# A helical minibinder on a bacterial tetratricopeptide repeat protein

The binder covered a surface near the C-terminal end of a bacterial tetratricopeptide repeat protein, formed mainly by two helices and the loop between them. Leucine and tyrosine side chains lay there among charged and polar ones. Every structure and outcome below was computed from a structural model, and none was checked by experiment.

Target sequence: MALAGCQTNGADSTDGVVRTNEPSKGDVTAFGDAFDGLKTVGNVEYYASDQAVAEATNQFRAENYGNAGALFFKATQLAPNDGGAWMGLAASCDRIHRFDLADRAYGRAFKLVGASPEYYNNIGYSYLLRGKLQDARSSFLKAYELAPNDPTVANNLKLLSSSVQNIER

Starting binder: MDDDIENVPVDSPEFDEYAKEFDELYDKMSPEQQKEIDAIFLKLLEKYKGQAGKLLQVLIKIAKEMLK

Predicted structure:
Amino acid sequence: MALAGCQTNGADSTDGVVRTNEPSKGDVTAFGDAFDGLKTVGNVEYYASDQAVAEATNQFRAENYGNAGALFFKATQLAPNDGGAWMGLAASCDRIHRFDLADRAYGRAFKLVGASPEYYNNIGYSYLLRGKLQDARSSFLKAYELAPNDPTVANNLKLLSSSVQNIER
Amino acid sequence: MDDDIENVPVDSPEFDEYAKEFDELYDKMSPEQQKEIDAIFLKLLEKYKGQAGKLLQVLIKIAKEMLK
């Protein structure tokens, strides 16, 4: 599974930051409440944005989705124009079944990365987890057009077909 | 069967309309028909690489023929 936006360069996000990309007060409260456990994960206050993204990615790959989400959220506060951080936050929210928060994070990510194959693959998987099989199929097909050589997308389309057969029982 | 079909952009309303149309046809199919169209879909992925809007339209034509 490829984690979207796992990049280490956020230096251009601190000068001339577009304020429309900053987390709103409502975002800070909602994500903060969801990932309150971050207060117990080391010294997150010390992390630079790229450190937060790198460790969040490690936590996500270890399936520690609460920790991953908390670190990705910290990264979005430090570098609000980092579309990868927003994408990782959204994916973490999916895995803890906070799809309301995932949609908020996907909305922010889309403004930054646009119609990217990572975006469509990730939100397609989000729809799959929710049982929204039509929205998942549409999203995976969009990802496939944008990155037809990516086997992850083709595999997700195969997974979707198998899931439909099982659900109709 | 695809000679007159043109791809549509993934961010177009036409793409979303085709996706919905295919989903509606798919939902009318028996489990055996769904297995058949899924196999056809997977077989055609490579042929329509980078042309998902065109693939959808081809699948719609096939699905309509299967439901006759």

The 68-residue binder had three helices, preceded by a loop that lay against target Lys142 and Glu145. Helix 1 met target Gln134 and Arg137, helix 2 ran past target Tyr144, Leu157 and Ser161, and helix 3 touched target Leu141. Each candidate was made from the best design so far, called the parent, and compared with it.

## The binder's loops and helix 2

The first candidate, Lys49Glu, ranked about level with the parent. In the loop after helix 2, the lysine had rested on target Pro148 and hydrogen-bonded to Asn149. Glutamate kept only the proline contact, while binder Tyr26 picked up target Arg137. Neither the positive charge nor that hydrogen bond seemed essential.

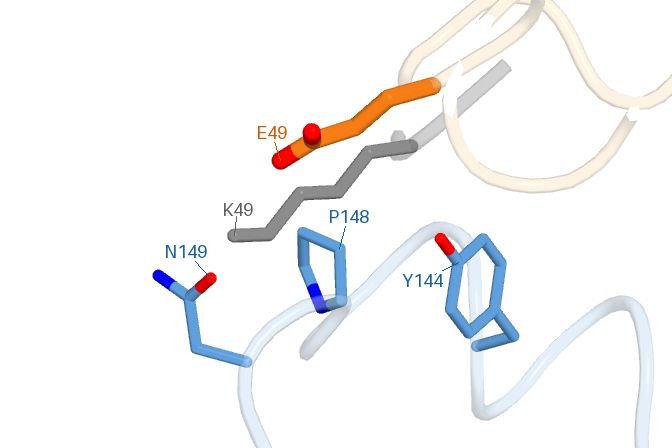
Lys49Glu, with the old side chain in gray, the new one in orange, and target Tyr144, Pro148 and Asn149 in blue. Throughout, dashed lines are the polar contacts of just the one model drawn; the text follows the consensus of the predictions, so the two can differ.

Leu42Val, in helix 2, left predicted affinity essentially unchanged. Both side chains lay against target Lys158. Lysine has a long hydrocarbon stem, and the shorter valine apparently made an adequate partner for it.

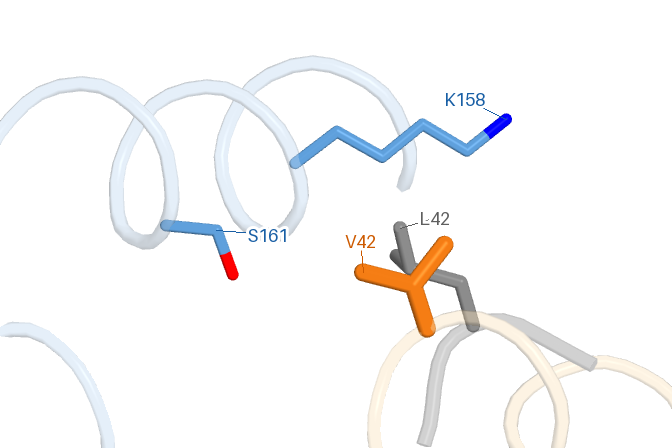
Leu42Val beside target Lys158 and Ser161.

The calculation was indifferent to Gly50Asp. This loop glycine had only grazed target Tyr144, Glu145 and Pro148, and aspartate stayed at the fringe of the latter two, perhaps too loosely engaged for its charge to matter.

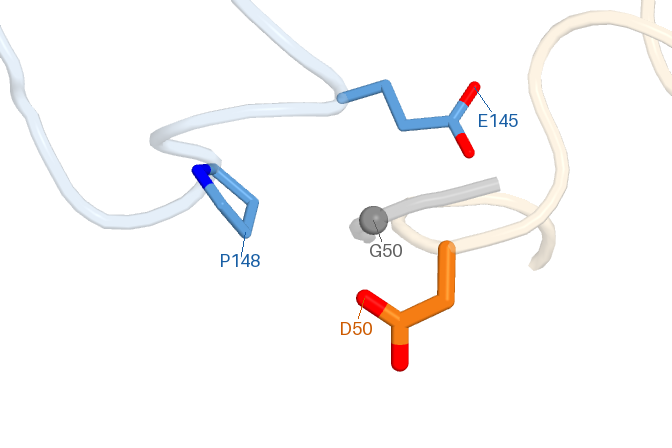
Gly50Asp near target Glu145 and Pro148.

Val8Arg, in the N-terminal loop, made no real difference to the ranking. Valine had brushed target Glu145. An arginine could in principle pair with that acid, but this one found no stable contact with the target.

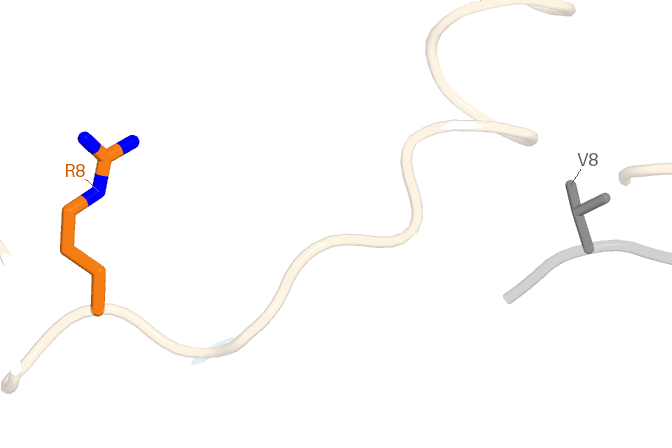
Val8Arg, with the old binder overlaid on the new pose and no target residue near enough to draw.

With Lys49Ile, predicted affinity held steady. Isoleucine retained the contact with target Pro148 and gave up the hydrogen bond to Asn149, just as glutamate had. Basic, acidic and hydrophobic side chains had now all served about equally here.

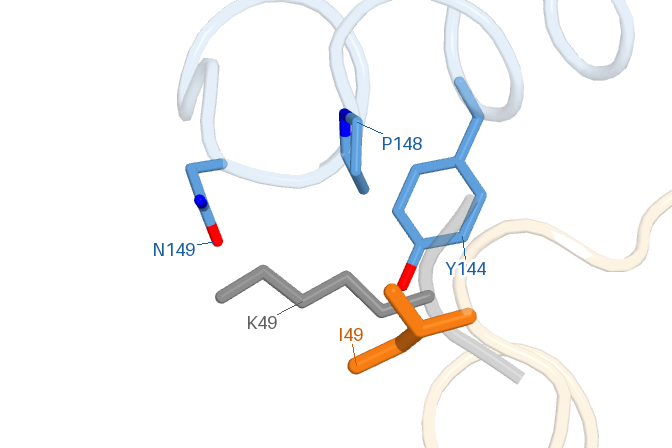
Lys49Ile with target Tyr144, Pro148 and Asn149.

Lys35Gln, early in helix 2, ranked alongside the parent. Old and new side chains alike only skimmed target Gln165, suggesting a peripheral position. Binder Tyr26 again gained contact with target Arg137, without evident benefit.

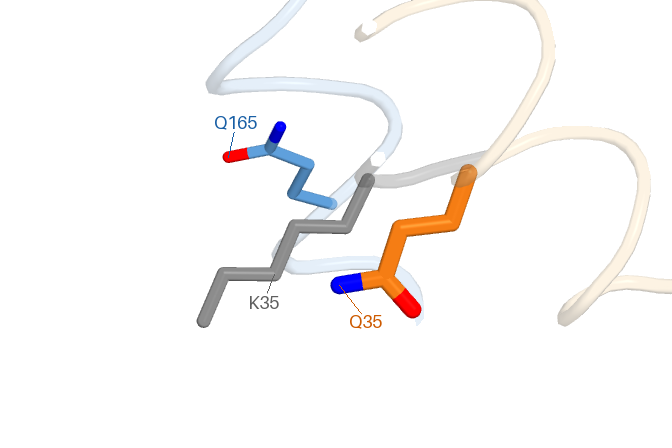
Lys35Gln next to target Gln165.

Leu45Ser was disfavored by the calculation. This helix 2 leucine had sat against target Tyr144 and Leu157, with a backbone hydrogen bond to Tyr144. The serine candidate could not be placed reliably, so its contacts were unknown. A small polar residue would plausibly leave that hydrophobic patch poorly covered.

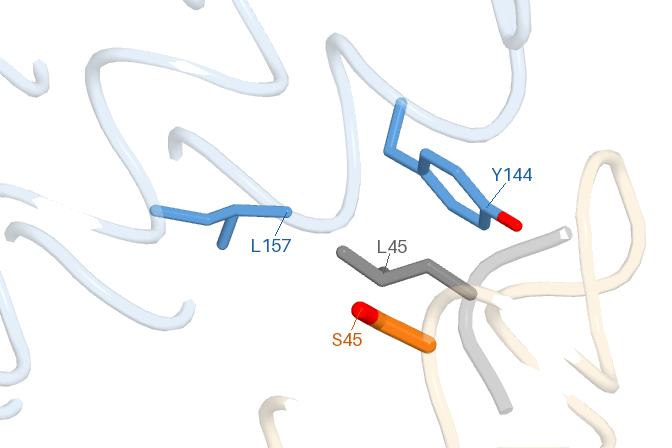
Leu45Ser with target Tyr144 and Leu157.

## Along target Arg137, Ser138 and Ser161

Ala19Gln, in helix 1, produced no appreciable shift in predicted affinity. The longer glutamine settled against target Ser138, which alanine had scarcely reached, but this extra contact was not enough to displace the parent.

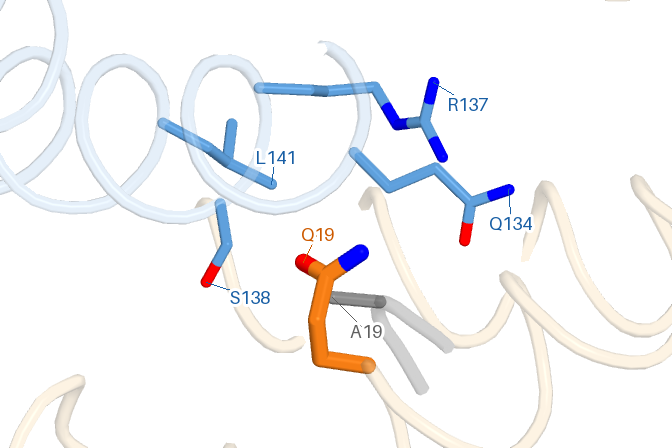
Ala19Gln facing target Gln134, Arg137, Ser138 and Leu141.

Asp38His was neither favored nor disfavored. Histidine took over the aspartate's contact from helix 2 to target Ser161, while binder Leu42 lost its contact with target Lys158. The site did not appear to require a negative charge.

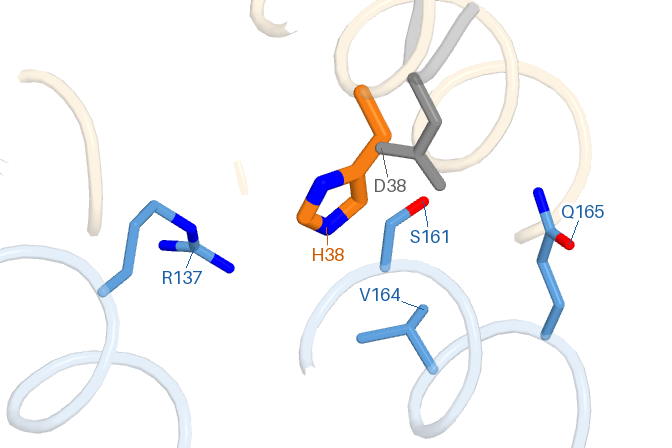
Asp38His among target Arg137, Ser161, Val164 and Gln165.

The Phe22Gln candidate roughly tied with the parent. The helix 1 ring had lain on target Arg137, whereas glutamine made only a glancing contact with Gln134. Binder Asp38 now formed a salt bridge with target Arg137, and binder Tyr26 met target Gln134. However, binder Asp23 came near the like charge of target Asp135, and binder Leu45 lost its backbone hydrogen bond. These changes may have offset each other.

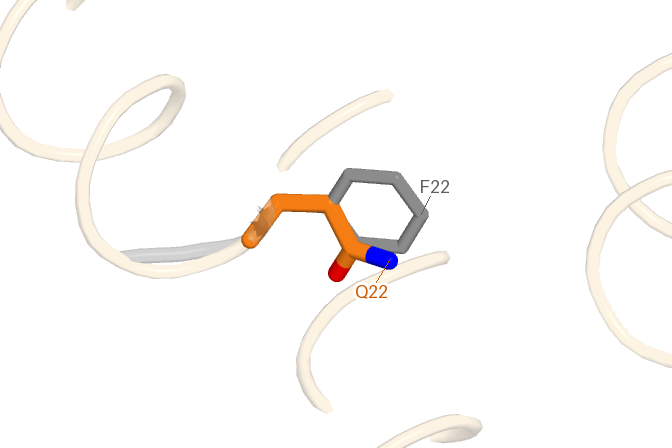
Phe22Gln, shown by laying the old binder onto the new pose, with no target residue in drawing range.

## Around target Leu141 and Lys142

Asn7Asp/Val10Glu/Leu42Val/Lys49Pro left the ranking about where it was. In the binder's N-terminal loop, Asp7 brought a negative charge near target Glu145. Glu10 kept the valine's packing and extended it to target Leu146, but lost the backbone hydrogen bond to Lys142. Binder Val42 and Pro49 hardly engaged the target, while Asp38 gained target Val164 and Gly50 made a backbone hydrogen bond to target Tyr144. The individual effects could not be separated.

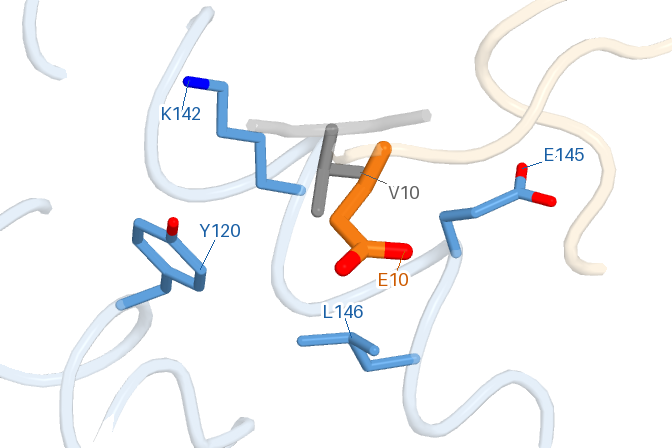
Val10Glu with target Tyr120, Lys142, Glu145 and Leu146.

Predicted affinity fell with Asp23Asn/Asp38Tyr/Phe41Tyr/Glu46Met. In the parent, Asp23 had formed a salt bridge with target Arg137, Asp38 had met target Ser161, and Phe41 had covered target Leu141 and Leu157. Binder Glu46 had been marginal. No dependable pose emerged for the candidate. Losing the charge pair, adding bulk or pushing a hydroxyl among leucines could each have contributed.

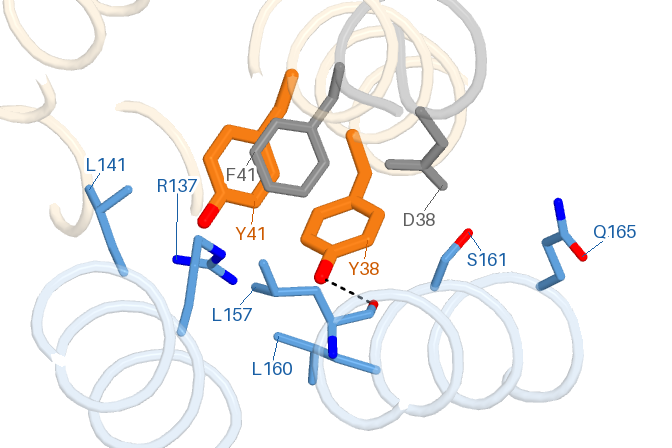
Asp38Tyr and Phe41Tyr with target Arg137, Leu141, Leu157, Leu160, Ser161 and Gln165.

Phe15Tyr/Glu46Asp/Gly50Asp/Leu56Phe ranked worse, and its placement was uncertain. Binder Phe15 in helix 1 and Leu56 in helix 3 had both leaned on target Leu141, with Phe15 also touching Lys142. Positions 46 and 50 had made little contact, and Gly50Asp alone had been neutral. Crowding around the target leucine was therefore a reasonable guess, though untested.

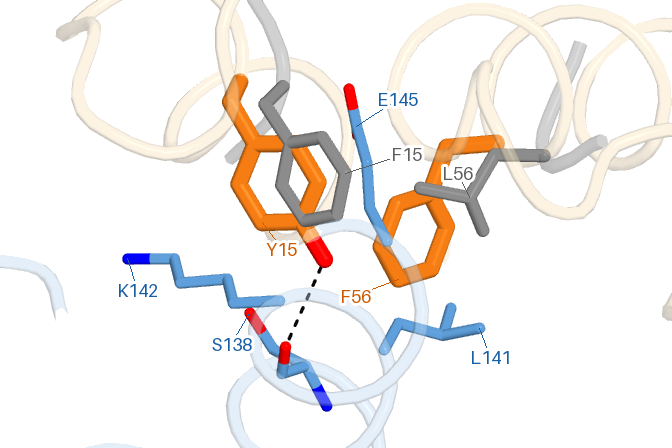
Phe15Tyr and Leu56Phe with target Ser138, Leu141, Lys142 and Glu145.

## Either side of target Tyr144

With Leu45Tyr, predicted affinity rose sharply, and this candidate became the parent. Tyrosine preserved the leucine's contacts with target Tyr144 and Leu157, including the backbone hydrogen bond, and reached onward to Val153 and Ala154. The larger ring probably covered this hydrophobic patch more completely.

The binder's loops also changed their contacts. Lys49 and Gly50 gained backbone hydrogen bonds to target Tyr144, as did Val10 to target Glu145. The improvement came even though binder Lys49 left target Pro148, and target Lys142 lost both its contact with binder Phe15 and its salt bridge with binder Asp16.

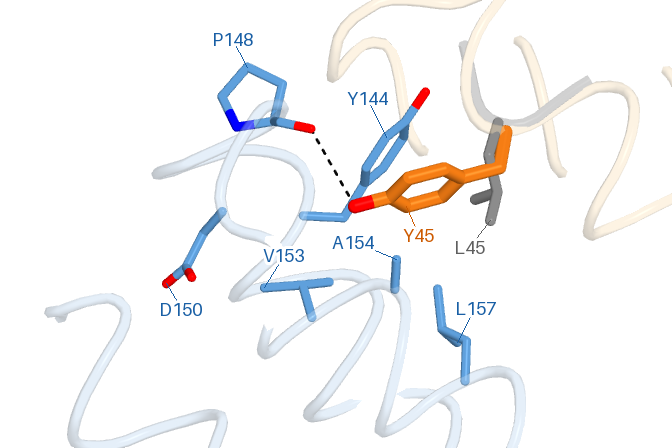
Leu45Tyr with target Tyr144, Pro148, Asp150, Val153, Ala154 and Leu157.

Val10Ile ranked better and was carried forward with Tyr45. Isoleucine still lay across target Lys142 and Glu145 and now reached Leu146, although the backbone hydrogen bond to Glu145 was gone. Binder Phe15 traded target Leu141 for Lys142, the Asp16 salt bridge returned, and binder Tyr26 met target Arg137.

Glutamate at position 10 had also reached target Leu146, in a combination that brought no gain. The nonpolar character of the new contact may have mattered, though the differing backgrounds limited that comparison.

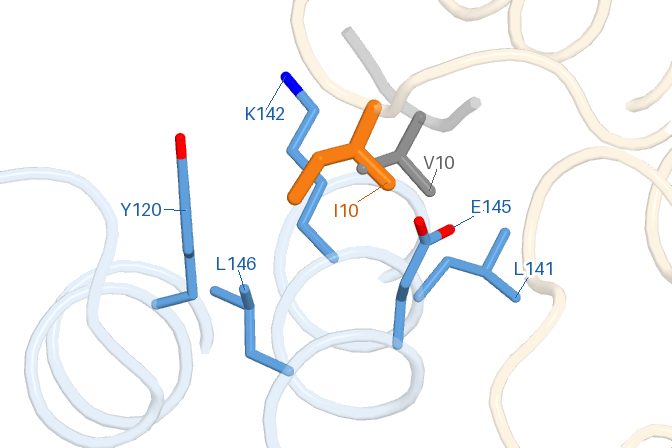
Val10Ile with target Tyr120, Leu141, Lys142, Glu145 and Leu146.

The reversion Tyr45Leu was disfavored, so the parent kept its tyrosine. Leucine held on to target Tyr144 and Leu157 but fell short of Val153 and Ala154. Binder Lys49 and Gly50 lost their backbone hydrogen bonds to target Tyr144, and binder Leu55 lost its contact there too. The return of Lys49 to target Pro148 and Asn149, and of Phe15 to target Leu141, did not compensate. This supported the idea that the ring helped both by covering more surface and by positioning the adjacent loop.

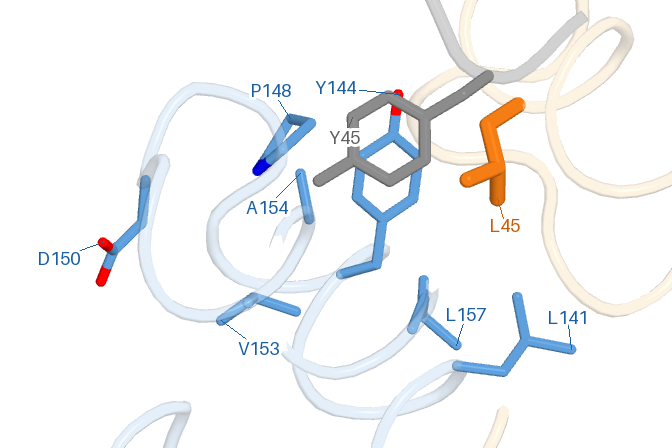
Tyr45Leu with target Leu141, Tyr144, Pro148, Asp150, Val153, Ala154 and Leu157.

Ile10Val/Tyr45Leu/Lys49Pro/Gln51Lys ranked far worse. It undid both retained mutations, removing the side chains that had reached target Leu146, Val153 and Ala154. It also altered the loop where binder Lys49 had bonded to target Tyr144 and Gln51 had made faint contact. The reversions likely accounted for part of the drop, but without a trustworthy pose the loop's share remained unclear.

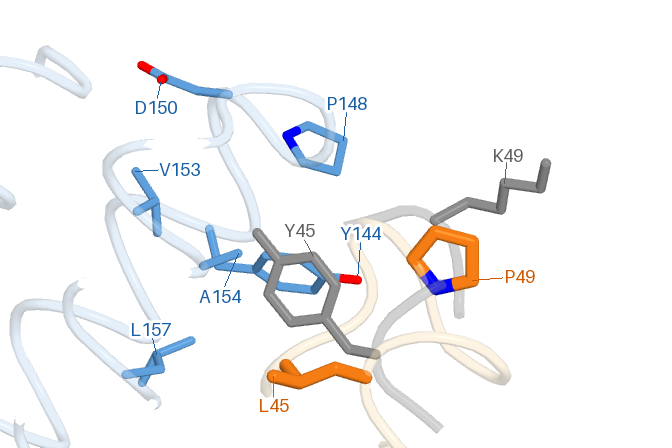
Tyr45Leu and Lys49Pro with target Tyr144, Pro148, Asp150, Val153, Ala154 and Leu157.

The calculation favored Glu6Asp/Glu17Lys/Ala19Thr/Phe41Met, and all four mutations entered the parent. Binder positions 6 and 17 had no persistent target contact before or after. Thr19 rested on target Ser138, while Met41 kept the phenylalanine's contact with target Leu157 but not Leu141. The salt bridge from binder Asp16 to target Lys142 disappeared.

These contacts did not clearly explain the gain. A flexible methionine might fit more easily than a rigid ring, and glutamine at position 19 had already reached the same serine without benefit, but no mutation in this set was tested alone.

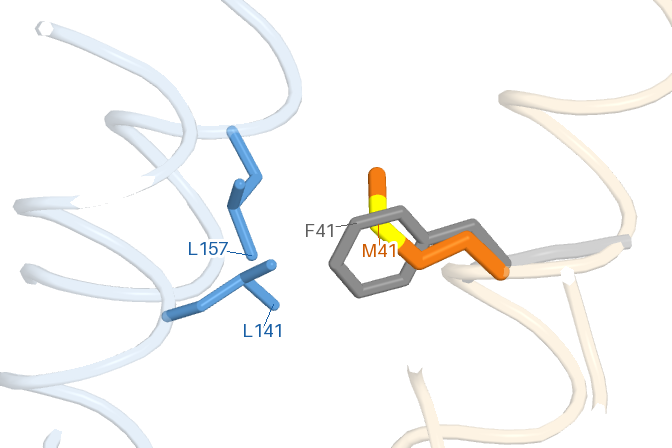
Phe41Met beside target Leu141 and Leu157.

Leu42Tyr/Tyr45Trp/Lys49Ile/Gln51Thr sent predicted affinity down steeply, and the model could not settle on a pose. The parent's Leu42 had rested on target Lys158, one helical turn from Tyr45, while its Lys49 and Gln51 had lain near target Tyr144. Enlarging both helix residues may have overfilled the space. Lys49Ile had been neutral in the starting design, but that was not enough to single out tryptophan or any other mutation.

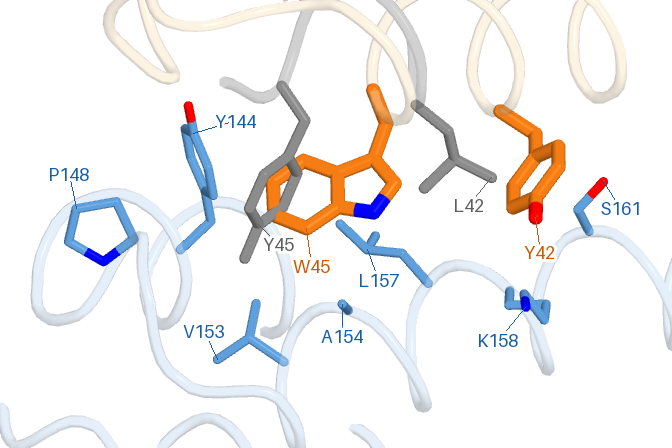
Tyr45Trp and Leu42Tyr with target Tyr144, Pro148, Val153, Ala154, Leu157, Lys158 and Ser161.

## The whole interface

The best design carried Glu6Asp/Val10Ile/Glu17Lys/Ala19Thr/Phe41Met/Leu45Tyr. It ranked far better than the starting binder, and its interface was predicted with confidence.

Final binder: MDDDIDNVPIDSPEFDKYTKEFDELYDKMSPEQQKEIDAIMLKLYEKYKGQAGKLLQVLIKIAKEMLK

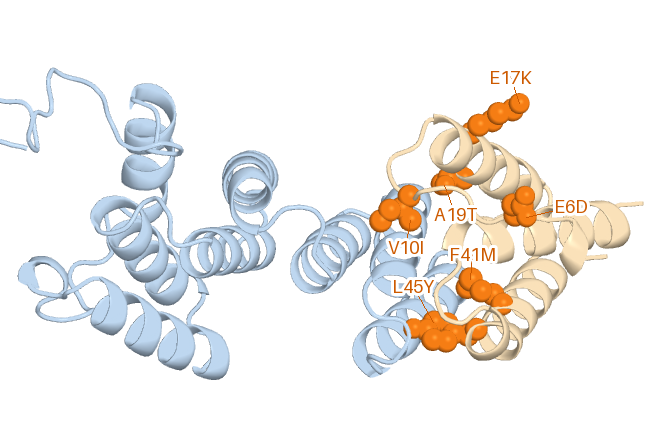
The final complex, with the target in pale blue, the binder in pale orange and side chains that differ from the start as orange spheres.

Above all, the predictions favored tyrosine at binder position 45, spanning target Tyr144, Val153, Ala154 and Leu157, with the backbone of binder residues 49 and 50 hydrogen-bonded to Tyr144. They also favored isoleucine over valine at position 10, extending nonpolar contact to target Leu146. Binder Met41, Ala52 and Leu55 supplied further hydrophobic cover around target Leu157, Leu141 and Tyr144.

Toward the polar end of the site, binder Asp23 paired with target Arg137, which also lay against the binder rings Phe22 and Tyr26. Binder Asp27 and Asp38 hydrogen-bonded to target Gln134 and Ser161, respectively. Not every contact demanded a particular side chain: the single mutations tried at binder positions 8, 19, 22, 35, 38, 42, 49 and 50 changed little.

The clearest thing to avoid was a smaller residue at position 45, whether leucine for tyrosine or serine for leucine. Combinations that enlarged positions 42 and 45, enlarged 15 and 56, or neutralized Asp23 while placing tyrosines at 38 and 41 were also disfavored, with less certainty about the cause. The predictions favored side chains sized to cover the target's hydrophobic patches, and gave no general reward for extra bulk or charge.